Biochemist: The target is the ribonuclease VapC from Luteitalea, possibly just one domain of it, and the binder is a 63-residue minibinder.
Target sequence: MTTPVHLDTSFLVRSVCPENVEAASLLEWLEQGRPVMISAMVWAEFLCGPLTDGQRTLAMQVVGEPVAVGGREAELAARLYNTSGRRRGSLADCLIAAAAIEGGAPLATADNSFARFADAGLLLA
Starting binder, our first template: MSDYSYFREVSRKVEEFLRENPDVRRLSVEELVEVLRENFGEELSDDDIYILAVIYKLRIRRA

In silico complex, binder last:
Amino acid sequence: MTTPVHLDTSFLVRSVCPENVEAASLLEWLEQGRPVMISAMVWAEFLCGPLTDGQRTLAMQVVGEPVAVGGREAELAARLYNTSGRRRGSLADCLIAAAAIEGGAPLATADNSFARFADAGLLLA
Amino acid sequence: MSDYSYFREVSRKVEEFLRENPDVRRLSVEELVEVLRENFGEELSDDDIYILAVIYKLRIRRA
């Protein structure tokens, strides 16, 4: 019934720390029963960071099974990359944006650079 | 011994406390954090208390 929300890595990292505004947003969505989703790209980046056992456990409970990066996501990410300046190191962001677009869900992010994908169909939460 | 072992051990105690006090299901996350701080504040950081409160509320919503 409710539309899901995708998180990028920056939002997920901040959301597991209670002092950040992202934690309040996450809690509100959970209380509303809104599904919270991530791309497998986000999950990989999150696990590469310094996490406490509690933070990892919370994230696992919140996001469930990460969305796989399939051919459709890869093709769209390539288009996003090629039409947004081919910025060095930005392919992960393109994959994350592609997952949200393909999933029909807005992306919650603390990274203003995602706004550049709006013309391609990315909605920001 | 790592954070993982200690967090898991104390989490088990928190889960038992919550099971023994079912009226806490009605509390907001903020109220539950205060209850857990009073009972586990010597054993858990404020961050971990928040985390366990959110996990509990998530689990009861899904049940």
């Amino acid at each position: 019934m409710t539309t899901p929300v995708h998180l990028d890595t920056s939002f997920l990292v901040r959301s597991v720390c209670p002092e950040n505004v992202e934690a309040a947003s996450l809690l509100e969505w959970l209380e509303q029963g809104r599904p919270v989703m991530i791309s497998a790209m986000v999950w990989a980046e999150f696990l590469c960071g310094p996490l406490t056992d509690g933070q990892r456990t919370l994230a696992m409970q919140v996001v469930g099974e990460p969305v796989a990066v399939g051919g459709r996501e890869a093709e769209l990410a390539a288009r996003l990359y090629n039409t947004s300046g081919r910025r060095r190191g930005s392919l992960a962001d393109c994959l994350i944006a592609a997952a949200a677009i393909e999933g029909g869900a807005p992306l919650a992010t603390a990274d203003n650079s995602f706004a550049r994908f709006a013309d391609a169909g990315l909605l920001l939460a | 011994m790592s954070d993982y072992s200690y967090f898991r051990e104390v989490s088990r105690k928190v889960e038992e406390f919550l099971r023994e006090n079912p009226d806490v299901r009605r509390l907001s996350v903020e109220e539950l954090v205060e209850v857990l701080r009073e009972n586990f504040g010597e054993e858990l950081s404020d961050d971990d208390i928040y985390i366990l409160a959110v996990i509990y509320k998530l689990r009861i919503r899904r049940a």
VapC proteins are the toxin halves of bacterial toxin–antitoxin pairs. Where on this one does the binder sit?

Structural biologist: On two helical stretches of the target and the loops beside them. One stretch runs from S15 to E31, broken by a loop at C17, P18 and E19; the other runs from D53 to V62. The hydrophobic side chains are mainly V16, A23, L27, L30, L58 and V62, with acidic E19, E31 and D53 around them. Binder helix 4 supplies most of the contacts, from D47 to R62, while Y4 and F7 on helix 1 reach target D53. Keep in mind that the structures and the binding verdicts are all model calculations; nothing here has been measured.

Biochemist: Start with S28N. Binder S28 is in a loop and has no steady contact with the target. Does the mutant bind better or worse than the template?

Structural biologist: Neither; predicted binding looks about equal, so the template stays. N28 doesn't reach the target either. Swapping one small polar side chain for another away from the interface probably gives the target little to notice.

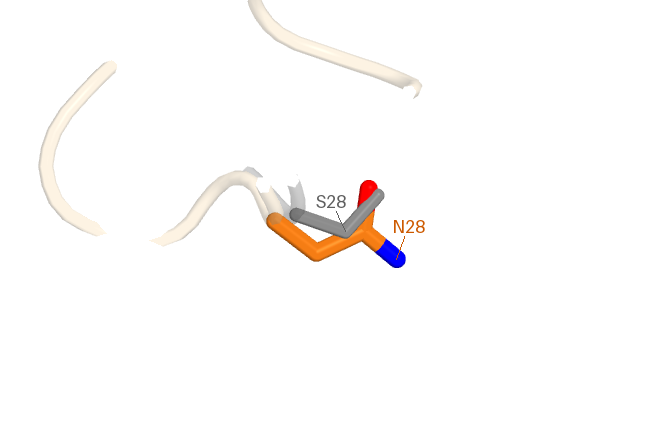
Close-up of S28N, with the old side chain in gray and the new one in orange; no target residue, which would be blue, is close enough to be drawn. Only one of the repeated predictions is pictured each time, with dashes for its possible hydrogen bonds; the description keeps to bonds found in a majority of the models.

Biochemist: Next is S5A, on helix 1. S5 only just comes near target D53. What's the binding verdict?

Structural biologist: Unfavorable: the mutant is predicted to bind less well, and the template is kept. A5 has no steady contact. The substitution removes a polar hydroxyl near an acidic residue, which may matter, but so slight a contact doesn't really explain the loss.

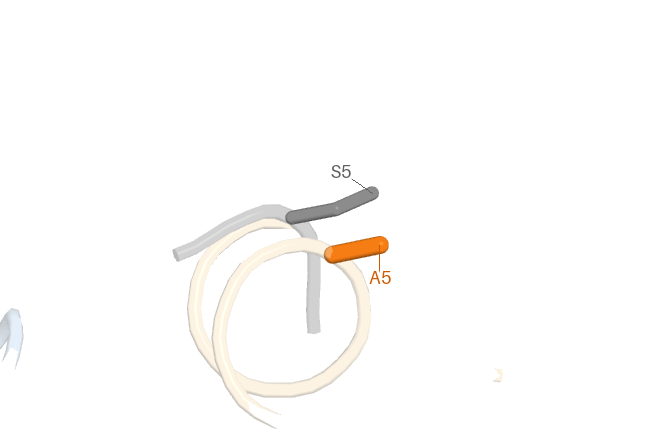
Close-up of S5A; no target residue is close enough to be drawn.

Biochemist: Two positions along, F7 lies against target D53 and G54. If F7L were the only difference from the template, would binding remain the same?

Structural biologist: No, it would drop sharply, according to the prediction. The template is unchanged. L7 now rests on target T57 instead, and the neighbors rearrange: binder Y6 moves onto G54 and Y50 onto L27 and L58, while D47 loses P18 and I55 loses T57. Leucine is smaller than phenylalanine and has no aromatic ring, so it probably can't hold helix 1 in the same place.

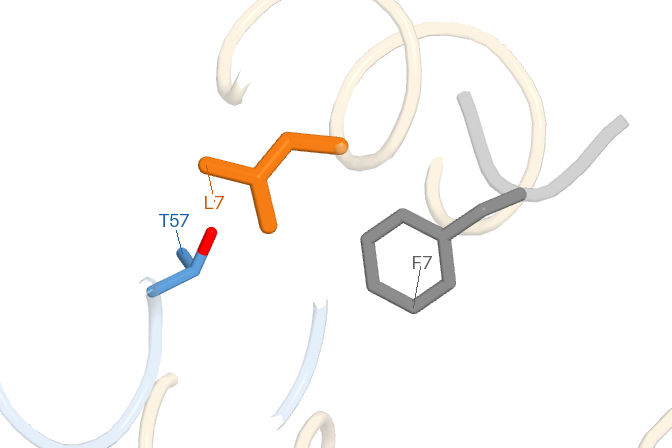
Close-up of F7L, with the old binder laid onto the new pose and target residue T57 drawn.

Biochemist: Now F7K/I51L. F7 has the contacts you just described, and I51 on helix 4 packs against target G54, Q55 and L58. I'm worried this pair might wreck binding. Should I be?

Structural biologist: Yes, binding is predicted to be much worse, and the template stands. The model doesn't settle on a trustworthy placement for this mutant, so its new contacts can't be read. A charged lysine is a poor stand-in for an aromatic ring, but the two substitutions came together and the loss can't be divided between them.

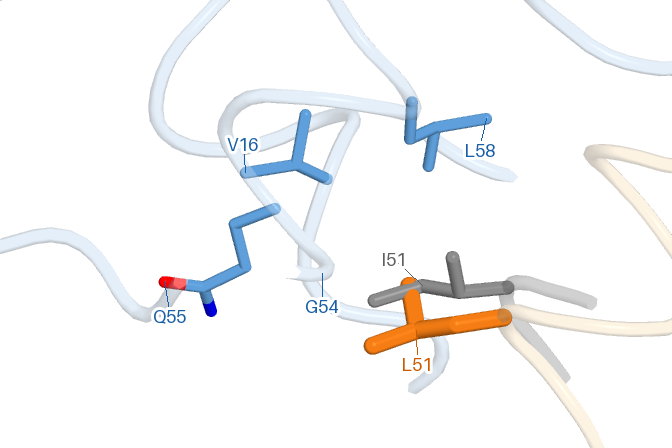
Close-up of I51L, with target residues V16, G54, Q55 and L58 drawn.

Biochemist: Then a triple, D3H/D47G/Y50F. D3 is at the edge of target D53. D47 packs on P18 but sits near E19, a like charge, and Y50 also packs on P18. Better or worse than the template?

Structural biologist: Worse, and by a large margin in the prediction, so it isn't carried forward. H3 stays at the edge of D53, G47 all but loses P18, and F50 keeps P18 and adds target L58. Relieving the charge clash with E19 doesn't rescue the mutant. Glycine has no side chain to pack and loosens a helix, which may be part of the cost, though nothing here separates the three changes.

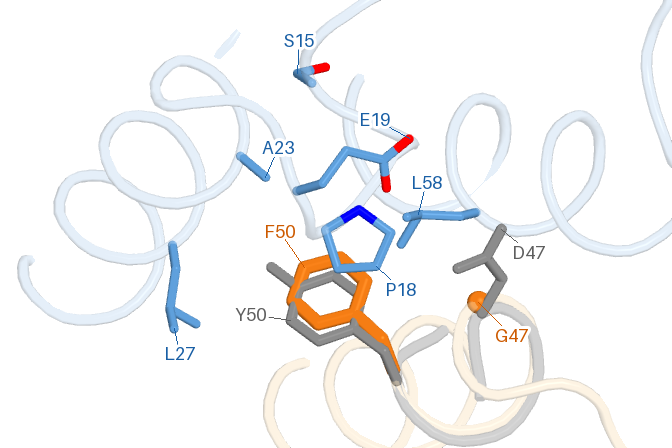
Close-up of Y50F and D47G, with target residues S15, P18, E19, A23, L27 and L58 drawn.

Biochemist: Another triple: E43L/K57R/L58I. Binder E43 and K57 have no steady contact, while binder L58 packs on target L30, Q61 and V62. What's the verdict?

Structural biologist: Favorable: stronger binding is predicted, and this mutant becomes the template. R57 forms a salt bridge with target E31, I58 keeps the contacts L58 had, and L43 still touches nothing. The new pairing of opposite charges is the visible gain and a reasonable suspect, but the three substitutions weren't tested apart.

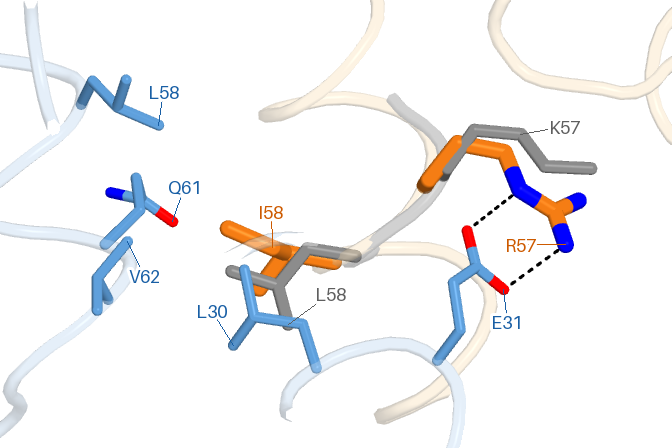
Close-up of L58I and K57R, with target residues L30, E31, L58, Q61 and V62 drawn.

Biochemist: On that new template, Y50 still packs on target P18. If Y50W were the only difference, would binding remain the same?

Structural biologist: No, it would increase, by the model's estimate, and Y50W joins the template. W50 packs on V16, P18, A23, L27 and L58 of the target. This is a single substitution, so the credit is its own: the larger aromatic side chain probably covers more of the hydrophobic surface between the two target stretches.

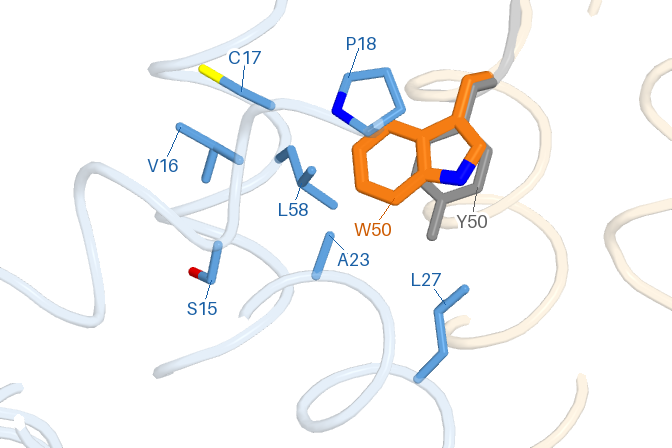
Close-up of Y50W, with target residues S15, V16, C17, P18, A23, L27 and L58 drawn.

Biochemist: Back to helix 1 with F7L/R8I. In the current template F7 packs on D53, G54 and T57, and R8 has no steady contact. I'm worried this one might wreck binding. Should I be?

Structural biologist: Yes, a large loss is predicted, and the template remains as it was. L7 keeps only a marginal touch on D53 and G54, and I8 contacts nothing. The likely reason is again the missing bulk and aromatic ring at position 7, since F7L alone was also badly predicted on the earlier template.

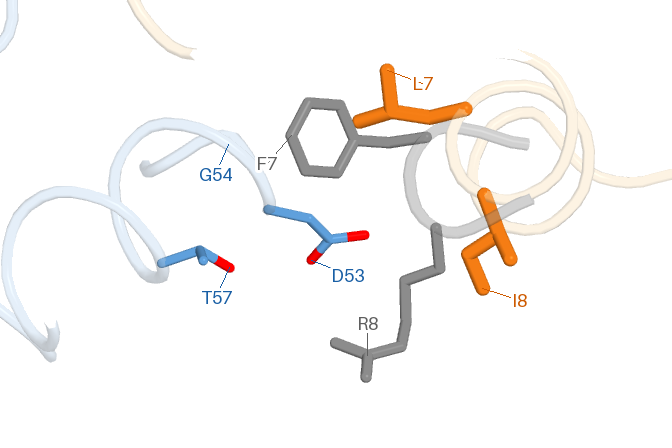
Close-up of F7L and R8I, with target residues D53, G54 and T57 drawn.

Biochemist: Y4R/R59N, then. Y4 packs on target D53, and binder R59 lightly touches Q61. Does the binder end up better or worse?

Structural biologist: Neither; the two are predicted to bind about equally, and the template is kept. R4 has no steady contact, even though a positive charge might be expected to suit D53, and N59 touches Q61 as lightly as R59 did. Losing the Y4 contact without a visible penalty suggests it contributes little, unless R59N hides a cost.

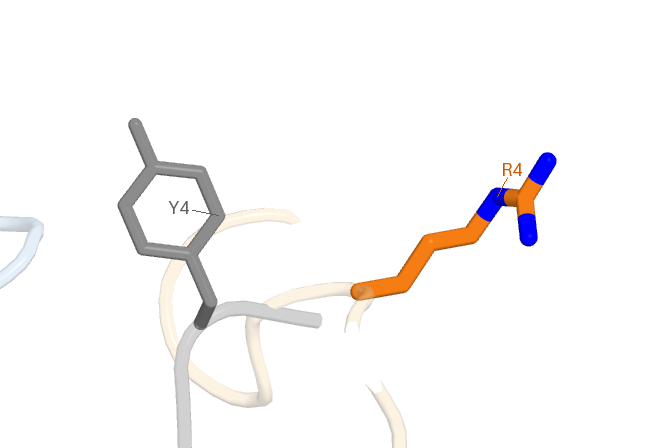
Close-up of Y4R, with the old binder laid onto the new pose; no target residue is close enough to be drawn.

Biochemist: Y4M/V29M/I55L changes three contact residues. Y4 is on D53, V29 on helix 3 packs on target L27, and I55 packs on T57, L58 and Q61. The verdict?

Structural biologist: Indifferent: no real change is predicted, and the template stays. M4 packs on D53 and its backbone hydrogen-bonds to it, M29 keeps L27, and L55 keeps L58 and Q61 but loses T57. Elsewhere, I58 gives up Q61 and R61 no longer packs on E31. These are mostly swaps between hydrophobic side chains, so small gains and losses may be canceling.

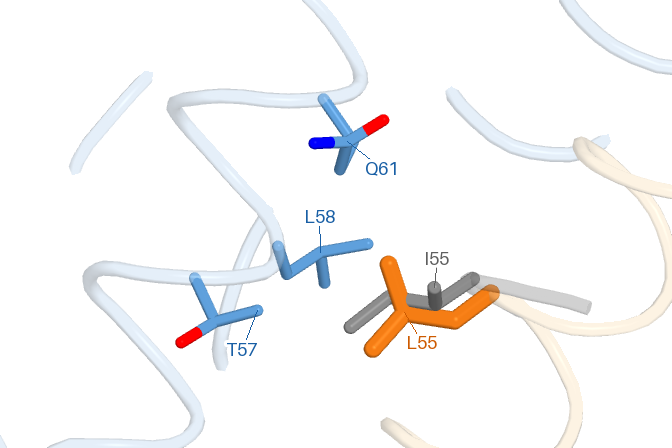
Close-up of I55L, with target residues T57, L58 and Q61 drawn.

Biochemist: Next, F7Q/I51M/R62L. F7 packs on D53, G54 and T57, I51 on G54, Q55 and L58, and the R62 side chain hydrogen-bonds to the backbone of target Q61. If these were the only differences, would binding remain the same?

Structural biologist: No, it would fall a long way, the model predicts, so the template is unchanged. As with F7K/I51L, no reliable placement emerges, and new contacts can't be described. Glutamine is polar and not aromatic, which fits the pattern at position 7, but I51M and R62L may share the blame.

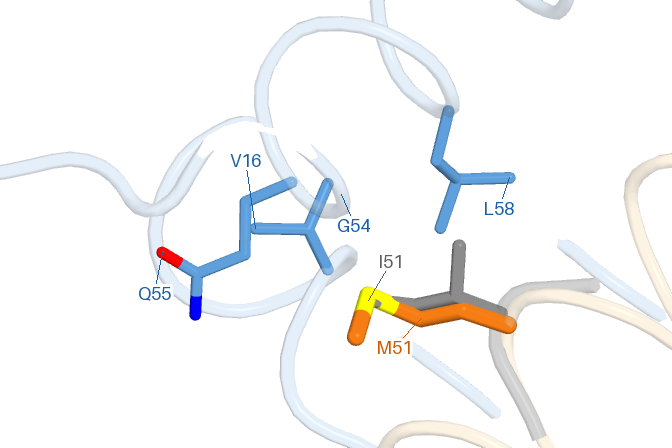
Close-up of I51M, with target residues V16, G54, Q55 and L58 drawn.

Biochemist: R57V/R61M/R62Q takes three arginines off the end of helix 4. R57 has its salt bridge to E31, R61 hydrogen-bonds to the backbone of L30 and E31 and packs on E31, and R62 bonds to the backbone of Q61. I'm worried about this one too. Should I be?

Structural biologist: No, it seems to leave predicted binding alone, and the template stays. Yet V57 only grazes L27 and E31, M61 only grazes L30, E31 and G33, and Q62 has no steady contact. The contacts alone would suggest a loss. Perhaps the uncharged side chains suit the nearby hydrophobic surface well enough to compensate. Either way, the salt bridge looks less essential than it first seemed.

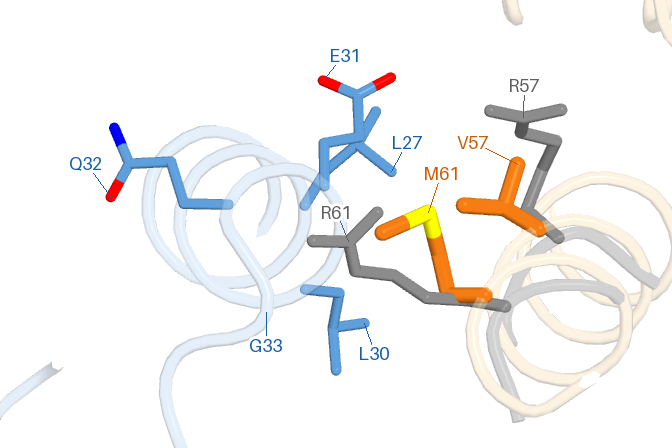
Close-up of R61M and R57V, with target residues L27, L30, E31, Q32 and G33 drawn.

Biochemist: V54L/R61E/R62E reverses two of those charges. V54 packs on target L27 and L58, and R61 and R62 have the contacts you just gave. Better or worse?

Structural biologist: Worse, by a wide margin in the prediction, and it is set aside. L54 keeps L58 but loses L27, neither glutamate makes a steady contact, and R57 loses its salt bridge. Acidic side chains near target E31 should repel it, a likely part of the problem, though V54L is mixed in.

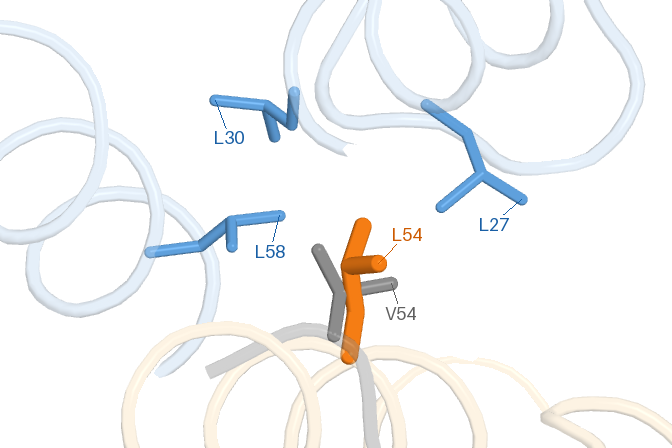
Close-up of V54L, with target residues L27, L30 and L58 drawn.

Biochemist: V54L returns in V54L/R62Y. V54 is on L27 and L58, R62 on the backbone of Q61. What's the verdict?

Structural biologist: Unfavorable: much weaker binding is predicted, and the template holds. L54 packs on L30 and L58 of the target but not L27, Y62 merely grazes L30 and G33, and R61 stops packing on E31. V54L is common to both of these large losses, so the longer leucine may fit badly there, but it was never tried alone.

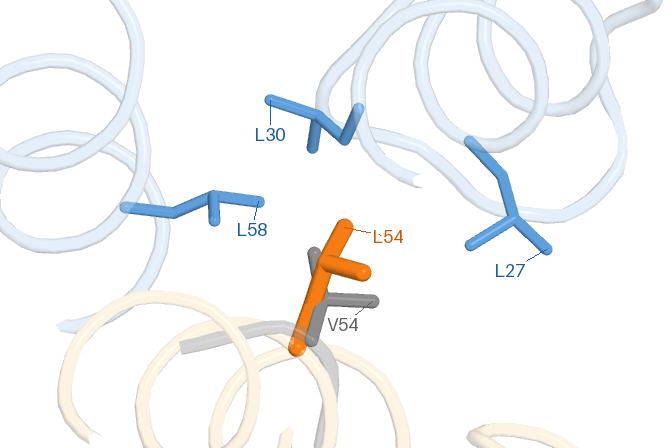
Close-up of V54L, with target residues L27, L30 and L58 drawn.

Biochemist: S5T revisits helix 1. In this template S5 has no steady contact. If it were the only difference, would binding remain the same?

Structural biologist: Yes, it is predicted to remain about the same, and the template keeps S5. T5 makes no steady contact either. Threonine retains the hydroxyl that alanine lacks, which may be why this substitution is tolerated where S5A was not.

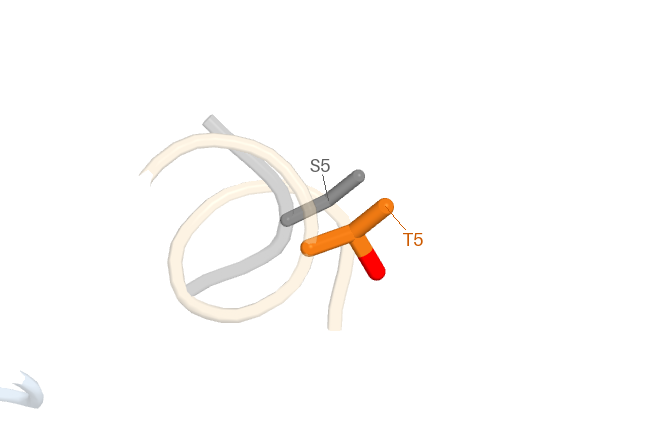
Close-up of S5T; no target residue is close enough to be drawn.

Biochemist: S11A/R61L now. S11 on helix 1 touches nothing on the target, and R61 hydrogen-bonds to the backbone of L30 and E31 and packs on E31. I'm worried it might wreck binding. Should I be?

Structural biologist: No, it is predicted to enhance it, and the pair enters the template. L61 packs on L30 and E31 of the target, while A11 still touches nothing. A hydrophobic side chain against L30 probably more than repays the lost hydrogen bonds, although S11A could contribute in a way the contacts don't show.

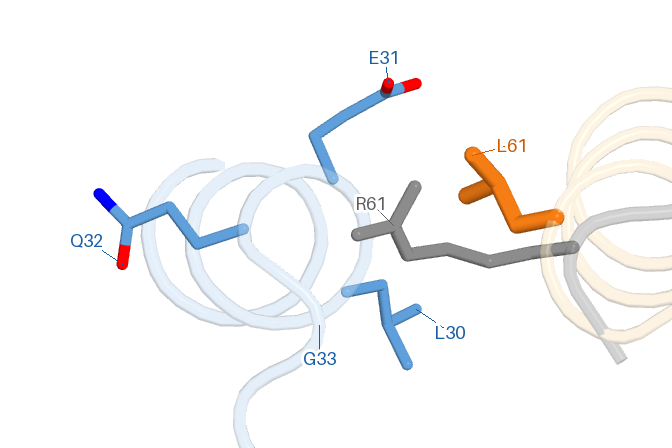
Close-up of R61L, with target residues L30, E31, Q32 and G33 drawn.

Biochemist: D3G/S5T/E9R, all on helix 1. D3 is at the margin of target D53, and S5 and E9 have no steady contact. Better or worse than the new template?

Structural biologist: Neither; predicted binding is about equal, and the template stays. G3 and T5 just reach D53, and R9 touches nothing. Even removing a like charge near D53 brings no visible benefit, probably because these side chains hardly meet the target.

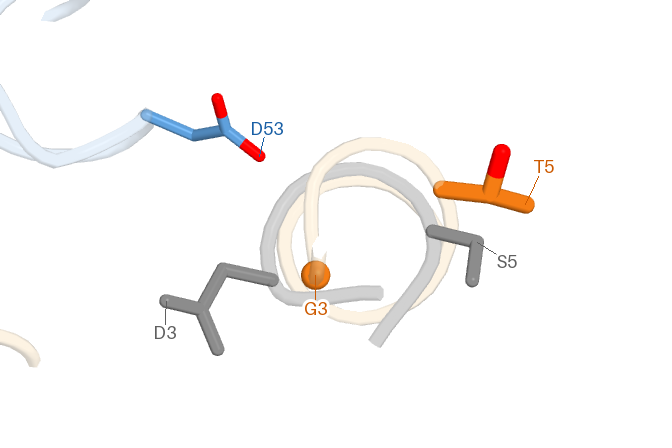
Close-up of S5T and D3G, with target residue D53 drawn.

Biochemist: And S5T/V24L/L27Y? None of binder S5, V24 or L27 has a steady contact. What's the verdict?

Structural biologist: Indifferent: no real change is predicted, and the template is kept. T5, L24 and Y27 don't make steady contacts either, which is the simplest likely reason.

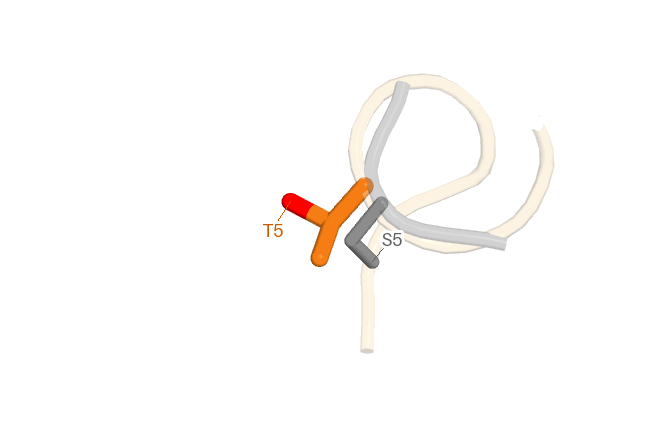
Close-up of S5T; no target residue is close enough to be drawn.

Biochemist: So which design is the overall best?

Structural biologist: The template as it stood after S11A/R61L. It carries S11A, E43L, Y50W, K57R, L58I and R61L, and is predicted to bind far better than the starting binder.
Final binder: MSDYSYFREVARKVEEFLRENPDVRRLSVEELVEVLRENFGELLSDDDIWILAVIYRIRILRA

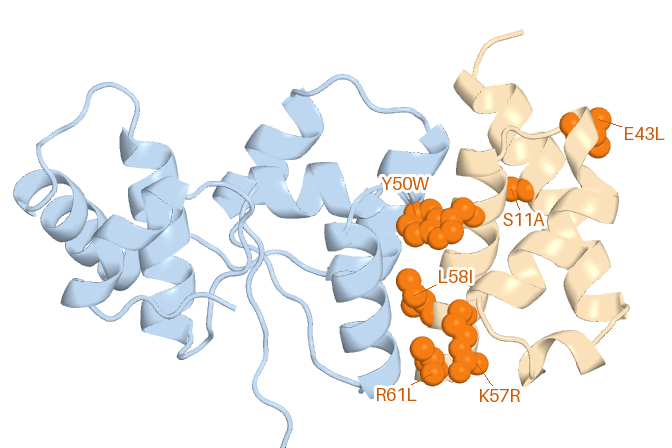
The whole final complex, with the target in pale blue, the binder in pale orange, and the side chains that differ from the start as orange spheres.

Biochemist: What does this target want from a binder, then?

Structural biologist: The predictions favor a large aromatic side chain at binder position 50, where tryptophan spreads over V16, P18, A23 and L58, and phenylalanine at position 7, against D53 and G54. Every mutant that replaces F7 is predicted to lose heavily, including the one where it changes alone. Next to these, I51, V54, I55 and I58 pack along target L58, Q61 and their neighbors. I'd keep I51 and V54, since the mutants that change them all do badly, though always with other substitutions present. Position 55 seems to accept leucine.

Biochemist: And the end of helix 4, near target E31?

Structural biologist: There the predictions favor leucine at 61, packing on L30 and E31. Arginine at 57 can pair with E31, but it looks helpful rather than required. Avoid acidic side chains at 61 and 62, with the caution that V54L accompanied them. Keep D47 unless a change is tested alone: its loss was costly only in a triple. At the rim, position 4 is forgiving, and position 5 tolerates threonine but not alanine. Changes that never reach the target, such as S28N, mostly do little.